A lone phenylalanine sits near one end of a largely helical site, among leucines, isoleucines and valines interspersed with polar and charged side chains. The site belongs to a PilZ domain-containing protein from Aeromonadales.

The target sequence: MADPYFSVEYSAQVNLIPLGDDETVPEVSHLEADIPAPFRLISEVTRIDTHQARLLRNLDEHASDLVEIINQQSRKIDLVLSFVLAGQDDPDCRYRTLTLGGGGFQFESRHAMTDGQRVRIKLFLPEHSVAVYGYGEVHAEPETGHYRCDFTAIREQDRDALIRASLQQQARQLKARAEQRAQQNDKPAS

The starting design, a 63-residue minibinder with two helices joined by a loop: NRERERKKEKRRENLRELASLVKQIYEAIKKYADDDGDDGDDYLQNALFIIKMTIYMIEDYLQ

The predicted pose of the binder on its target:
Amino acid sequence: MADPYFSVEYSAQVNLIPLGDDETVPEVSHLEADIPAPFRLISEVTRIDTHQARLLRNLDEHASDLVEIINQQSRKIDLVLSFVLAGQDDPDCRYRTLTLGGGGFQFESRHAMTDGQRVRIKLFLPEHSVAVYGYGEVHAEPETGHYRCDFTAIREQDRDALIRASLQQQARQLKARAEQRAQQNDKPAS
Amino acid sequence: NRERERKKEKRRENLRELASLVKQIYEAIKKYADDDGDDGDDYLQNALFIIKMTIYMIEDYLQ
């Protein structure tokens, strides 16, 4: 089945917690109640912070003290969210992604994982203030020796956030490659 | 004068919306702290204090 979502090279920390045979994946309509409070908190705060940033750009220079205080507030909130989310990370289930997109991600595992393994997912993108809690299914990729995890239950707002983060990452990578080529071609005159 | 007064009212509208957003952040963190929090979580309480001070600052600008 064709994957309608693009993927980008992106190294992110993810927890993949295997589901037991007696566990079921919730329907997306019921997923919100299943999501731990820290993940719901960061989603709400990030949405609000984005809107706040737009308003700050529209304030004139007469409110510069207020802009500074709100920027300081945002930095403190980021620290609190990082602290709260650090408690969600499970080192026994920790992996790193190789690619990431709206449909899922590729990852490496030192230990063999069963093809079709259902997992609970905790995905952390701190550079984009994104944390995603959802469900997926792991598939082995024999040609590369890697695995792919496809989302099977994810909030649409979280999918949208992953797509935005992936596009921003792609733009950074293209810019960095262009700058590196310019530096390699810019020989000193000597 | 009319252009100046329109800019002032737009600025006040932006500040009111900003105050509403900051209050929403306060309520979200407060709810998290109340529902899942520990009395000894100084980071959450410090954040709530700072956010409340930010709300006061915005309201002072609205006067």
């Amino acid at each position: 089945m064709a994957d309608p979502y693009f993927s980008v090279e992106y190294s992110a920390q993810v927890n993949l917690i295997p589901l037991g045979d007696d566990e079921t994946v919730p329907e997306v309509s019921h997923l919100e109640a299943d999501i731990p409070a820290p993940f719901r908190l960061i989603s709400e705060v990030t949405r609000i912070d984005t809107h706040q940033a737009r308003l700050l750009r529209n304030l004139d220079e007469h409110a510069s003290d207020l802009v500074e205080i709100i920027n300081q507030q945002s930095r403190k909130i980021d620290l609190v969210l990082s602290f709260v989310l650090a408690g969600q990370d499970d080192p026994d289930c920790r992996y790193r992604t190789l690619t990431l997109g709206g449909g899922g991600f590729q990852f490496e595992s030192r230990h063999a994982m069963t093809d079709g393994q259902r997992v609970r997912i905790k995905l952390f993108l701190p550079e984009h203030s994104v944390a995603v809690y959802g469900y997926g299914e792991v598939h082995a990729e024999p040609e590369t020796g890697h695995y792919r995890c496809d989302f099977t239950a994810i909030r649409e707002q979280d999918r949208d956030a992953l797509i935005r983060a992936s596009l921003q990452q792609q733009a950074r990578q293209l810019k960095a490659r262009a700058e590196q080529r310019a530096q390699q071609n810019d020989k000193p005159a000597s | 004068n009319r252009e100046r007064e329109r800019k002032k009212e737009k600025r006040r509208e932006n500040l009111r919306e900003l105050a509403s957003l900051v209050k929403q952040i306060y309520e979200a963190i407060k709810k998290y702290a109340d529902d899942d929090g520990d009395d000894g979580d100084d980071y959450l309480q410090n954040a709530l204090f700072i956010i409340k001070m930010t709300i006061y600052m915005i309201e002072d600008y609205l006067q």

Every structure and outcome here comes from computation, and none from an experiment. Each step changes the binder and compares it with the baseline, the best design so far. At first that is the starting design, which has no reliably predicted position on the target.

## Step 1: positions 15 and 58

What do L15→K and I58→N do, one in each helix? The design ranks worse and is set aside. Both replace a hydrophobic side chain with a polar one, but neither version docks convincingly, so contacts cannot explain the drop.

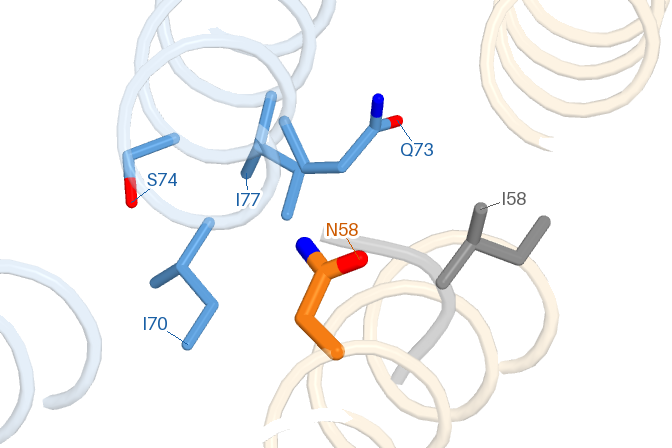
I58→N near target I70, Q73, S74 and I77, with the old binder laid onto the new pose; close-ups show old side chains in gray, new ones in orange and target residues in blue. In every panel, a dashed line is a polar contact in that particular model; some don't hold up in repeat predictions, and the text doesn't count them.

## Step 2: positions 25, 28 and 54

How do I25→L and A28→L in the first helix fare with T54→I in the second? The trio underperforms in silico and is dropped. It adds hydrophobic bulk, yet the binder's placement remains uncertain, and no single change can be blamed.

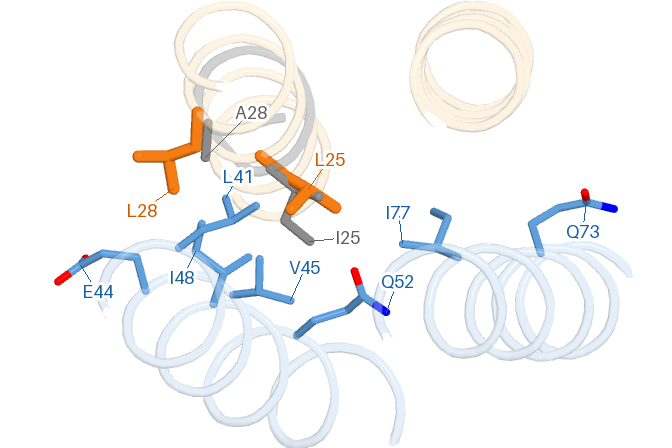
I25→L and A28→L, with target L41, E44, V45, I48, Q52, Q73 and I77.

## Step 3: position 38

What about D38→Y in the loop? It is predicted to be harmful and is not kept. An aromatic ring replaces one of the loop's many acidic groups, but with no dependable binding mode the reason is unclear.

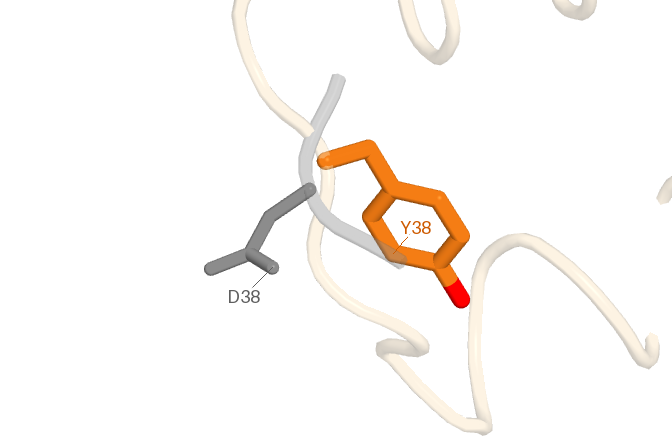
D38→Y, with no target residue close enough to be drawn.

## Step 4: positions 17, 21 and 28

How does the first helix take E17→F, L21→Q and A28→L? This variant is inferior by the score, so the baseline stays. Two positions become more hydrophobic and one turns polar, and there is still no trustworthy interface to interpret.

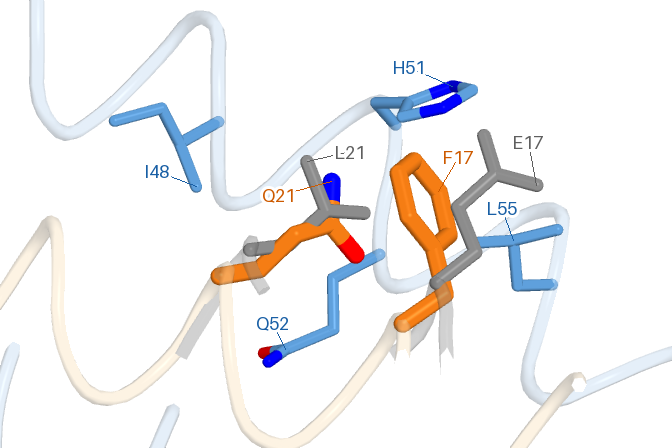
L21→Q and E17→F, with target I48, H51, Q52 and L55.

## Step 5: positions 18, 25 and 61

What comes of L18→I and I25→L in the first helix, plus Y61→K in the second? The design ranks about the same and is not adopted, though it does settle into a defined position. Binder I18 rests against target L55 and L59, binder L25 lies among target V45, I48, Q73 and I77, and binder K61 only grazes target L66.

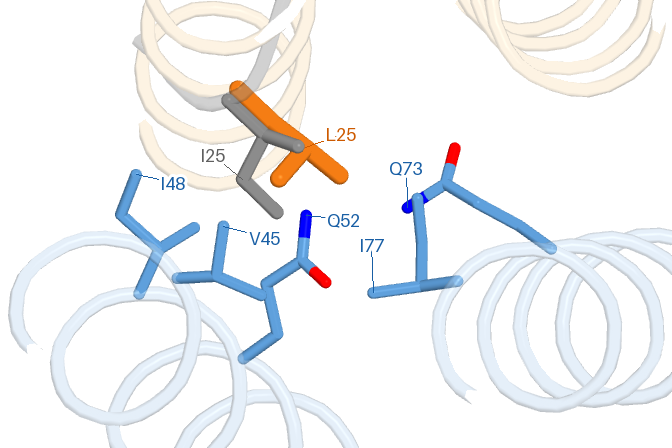
I25→L, with target V45, I48, Q52, Q73 and I77.

## Step 6: positions 32 and 43

Do Y32→F and Y43→L, one per helix, matter? They are predicted to be harmless, but bring no gain and are left behind. Both remove a tyrosine hydroxyl, and the second also loses the ring. As in the baseline, the docking is unresolved.

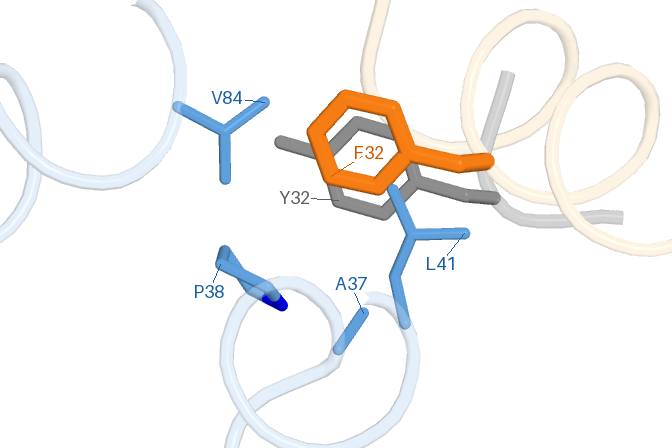
Y32→F, with target A37, P38, L41 and V84.

## Step 7: positions 14, 43 and 46

What happens with N14→D in the first helix and Y43→L and N46→D in the second? The design ranks better and becomes the baseline, now with a defined interface. Binder L43 meets target L79, V80 and F83, a nonpolar patch that suits leucine. Binder D14 leans on target L55, while binder D46 has no consistent partner.

The leucine is tempting to credit, but it brought no gain in step 6's combination, so the three changes share the result.

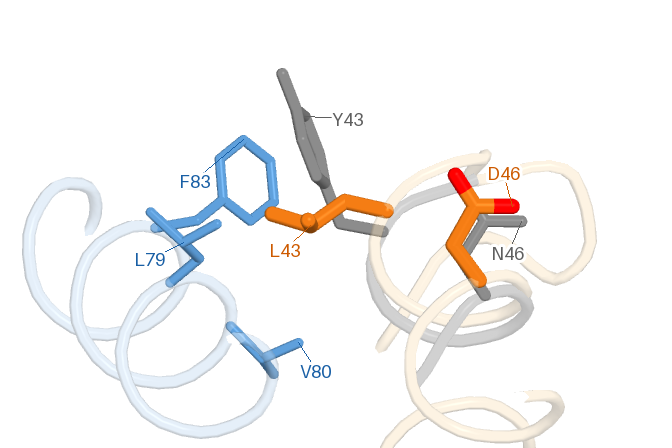
Y43→L and N46→D, with target L79, V80 and F83.

## Step 8: positions 18 and 50

Where do L18→D and I50→T, one in each helix, lead? The binder is predicted to bind far more weakly, and both are rejected. Binder L18 had nestled against target Q52, L55 and I70, and binder I50 against target Q73 and K76; now the whole placement is uncertain. Burying a charge among hydrophobic residues is costly, which makes the aspartate a plausible cause, though it is not isolated.

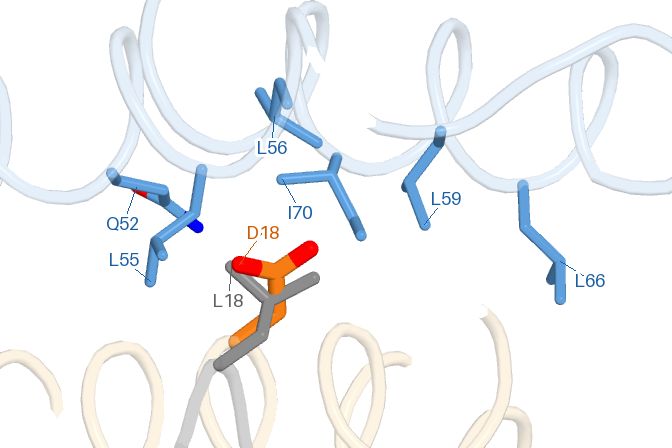
L18→D, with target Q52, L55, L56, L59, L66 and I70.

## Step 9: position 50

What does I50→S do by itself? It is predicted to be helpful and joins the baseline. The isoleucine touched target Q73 and K76, whereas the serine touches only the lysine. A small polar group may suit these polar neighbors better, though the contacts alone don't explain the gain. The result also points suspicion in step 8 toward position 18.

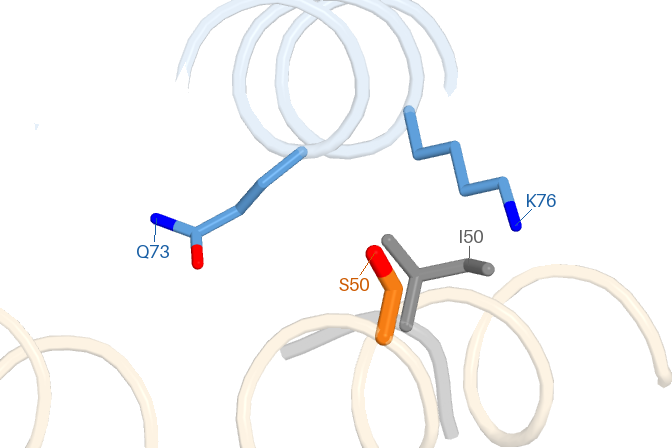
I50→S, with target Q73 and K76.

## Step 10: positions 14 and 29

How do D14→K and I29→L play out in the first helix? The ranking hardly moves, and neither is kept. Binder residue 14 leaves target L55 to lie against target N58 and hydrogen-bond to its backbone. Binder L29 sits against target L41, where the isoleucine only brushed target L41 and I77. Binder S50 loses touch with target K76, so gains and losses may cancel.

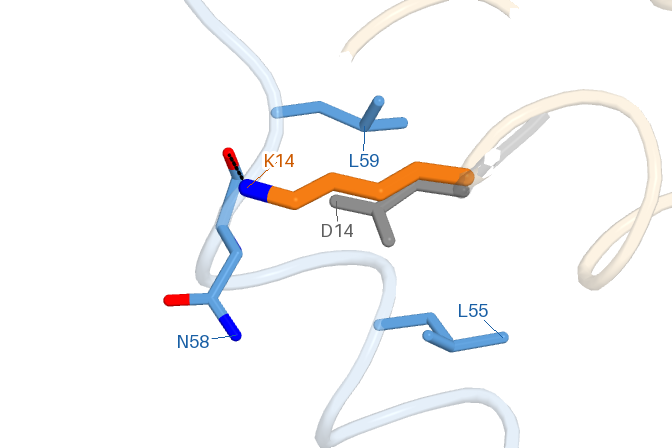
D14→K, with target L55, N58 and L59.

## Step 11: positions 18 and 28

What follows from L18→E and A28→K, both in the first helix? The design ranks far worse and is discarded. Binder L18's packing with target Q52, L55 and I70 is gone, as is binder A28's faint contact with target L41 and E44, because no reliable complex emerges. The lysine may contribute, but this echoes step 8 and suggests that position 18 tolerates an acid poorly.

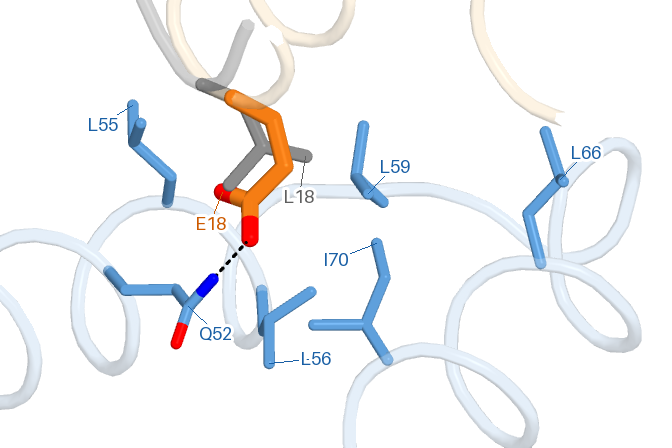
L18→E, with target Q52, L55, L56, L59, L66 and I70.

## Step 12: position 32

What is the effect of Y32→F alone? It is predicted to be neutral, and the tyrosine stays. Either ring, late in the binder's first helix, covers target A37, P38, L41 and V84. These partners are all nonpolar, so the ring probably does the work and the hydroxyl matters little.

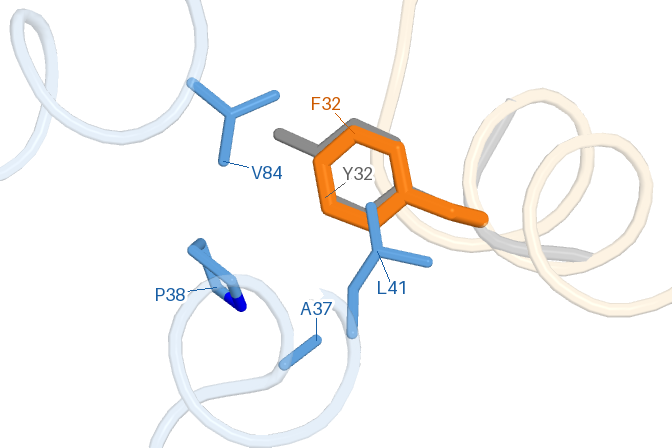
Y32→F, with target A37, P38, L41 and V84.

## Step 13: positions 25 and 41

What if I25→L is paired with D41→N in the loop? The binder is predicted to bind far more tightly, and both enter the baseline. Binder I25 reached only target I48, while the leucine also reaches target V45 and I77. Binder N41 rests on target F83, which the aspartate merely skimmed. Binder Q24 gains a hydrogen bond to target R47, though binder L21 and S50 let go of target I48 and K76, respectively.

Leucine's branching may fit this hydrophobic patch better, and a neutral amide may sit more easily beside a ring. Neither is isolated, and L25 appeared in steps 2 and 5 without a gain, so context seems to matter.

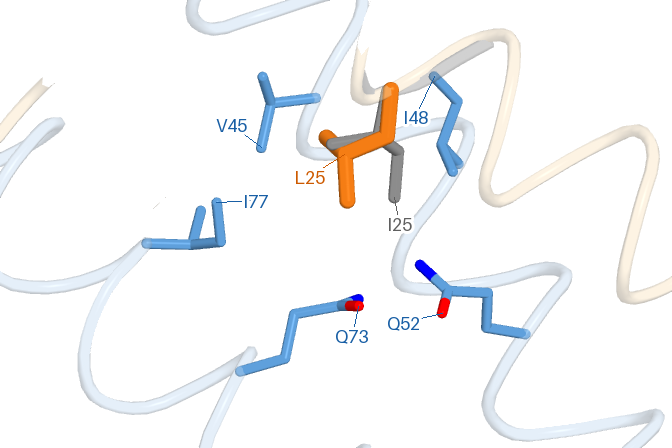
I25→L, with target V45, I48, Q52, Q73 and I77.

## Step 14: positions 14 and 47

How does the design respond to D14→N in the first helix and A47→I in the second? It underperforms badly in silico, so the baseline holds. Binder residue 14 goes from resting on target L55 to weak contact with target L55 and N58. Binder I47 presses on target K76, I77 and V80, where alanine only brushed K76 and V80.

Nearby, binder L43 trades target F83 for V80, and binder D46 loses the contact and salt bridge it had formed with target K76. The bulkier isoleucine may be displacing its helix, although the asparagine could share the blame.

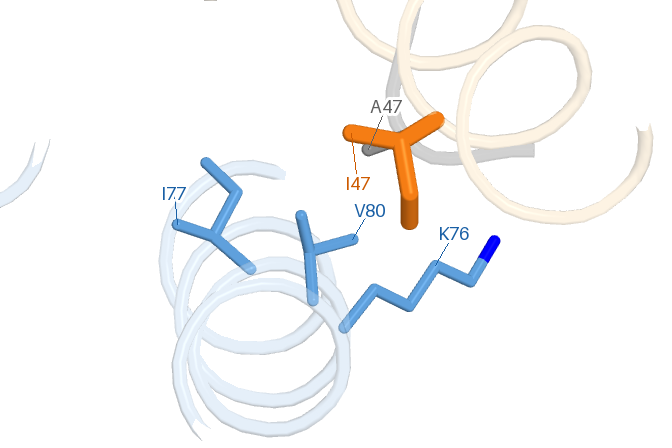
A47→I, with target K76, I77 and V80.

## Step 15: positions 28 and 44

What do A28→L and L44→F bring, one to each helix? The pair is superior by the score and is carried forward. Binder L28 lies against target E44, where alanine scarcely reached target L41 and E44. Binder F44 keeps the leucine's contact with target V80 and adds target F83, plausibly a favorable meeting of rings.

Binder I29 also settles on target I77, and binder T54 on target I69. Binder Q24 loses its hydrogen bond to target R47, and binder Y61 its contact with target L66. Credit stays with the pair, particularly as L28 featured in the weaker variants of steps 2 and 4.

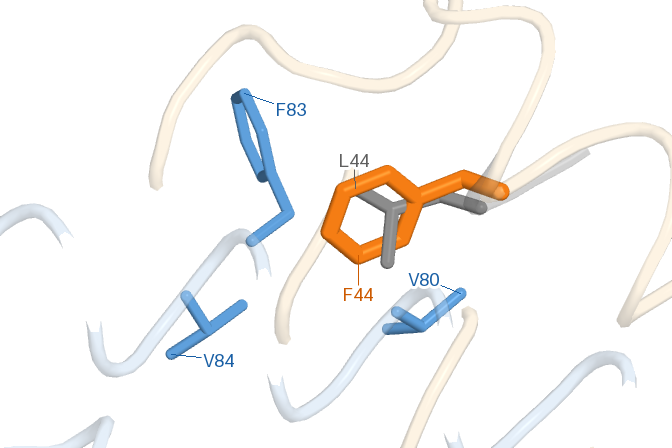
L44→F, with target V80, F83 and V84.

## Step 16: positions 36 and 53

What about D36→E, at the end of the first helix, with M53→E in the second? The design ranks about level and is not taken up. Binder E36 just reaches target A37, where the aspartate had no steady partner, and binder residue 53 only grazes target I69 either way. Both seem peripheral enough to tolerate a glutamate.

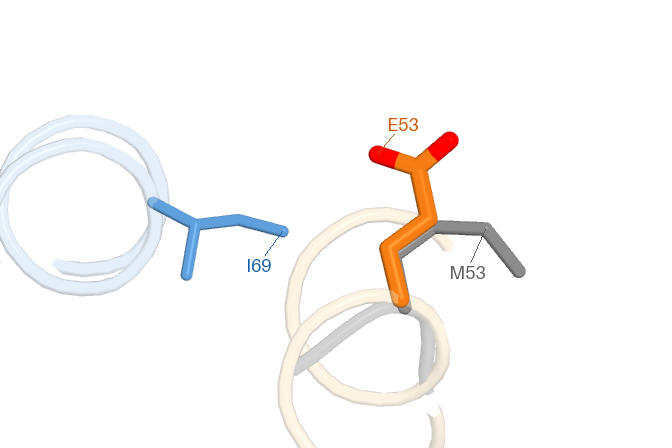
M53→E, with target I69.

## What this target wants

The best design is the one from step 15, carrying N14→D, I25→L, A28→L, D41→N, Y43→L, L44→F, N46→D and I50→S. It ranks far better than the start, and its interface is confidently predicted.

Its sequence: NRERERKKEKRREDLRELASLVKQLYELIKKYADDDGDDGNDLFQDALFSIKMTIYMIEDYLQ

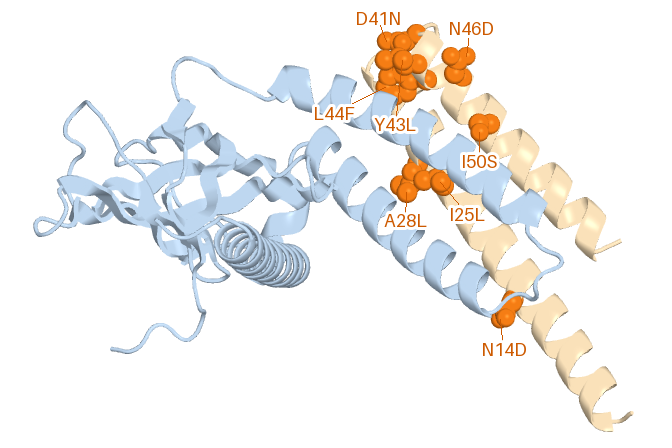
The whole final complex, with the target in pale blue, the binder in pale orange and side chains that differ from the start as orange spheres.

The predictions favor a hydrophobic stripe along the binder's first helix. Binder L18 sits among target Q52, L55, L66 and I70, binder L21 on target I48, H51 and Q52, and binder L25 on target V45, I48 and I77. A ring at binder position 32, tyrosine or phenylalanine, covers the patch around target P38.

On the second helix, the models favor binder L43 and F44 around target F83, with small side chains at binder positions 47 and 50, near target K76. Binder I51, T54, M57 and I58 continue the packing along the target from I77 to D65. Polar links complete the modelled interface: a salt bridge from binder R11 to target D60, and hydrogen bonds from binder E17, T54 and Y61 to target H51, Q73 and D65, respectively.

The predictions argue most against an acid at binder position 18 and, more tentatively, extra bulk at binder position 47, though both were tested only alongside other changes.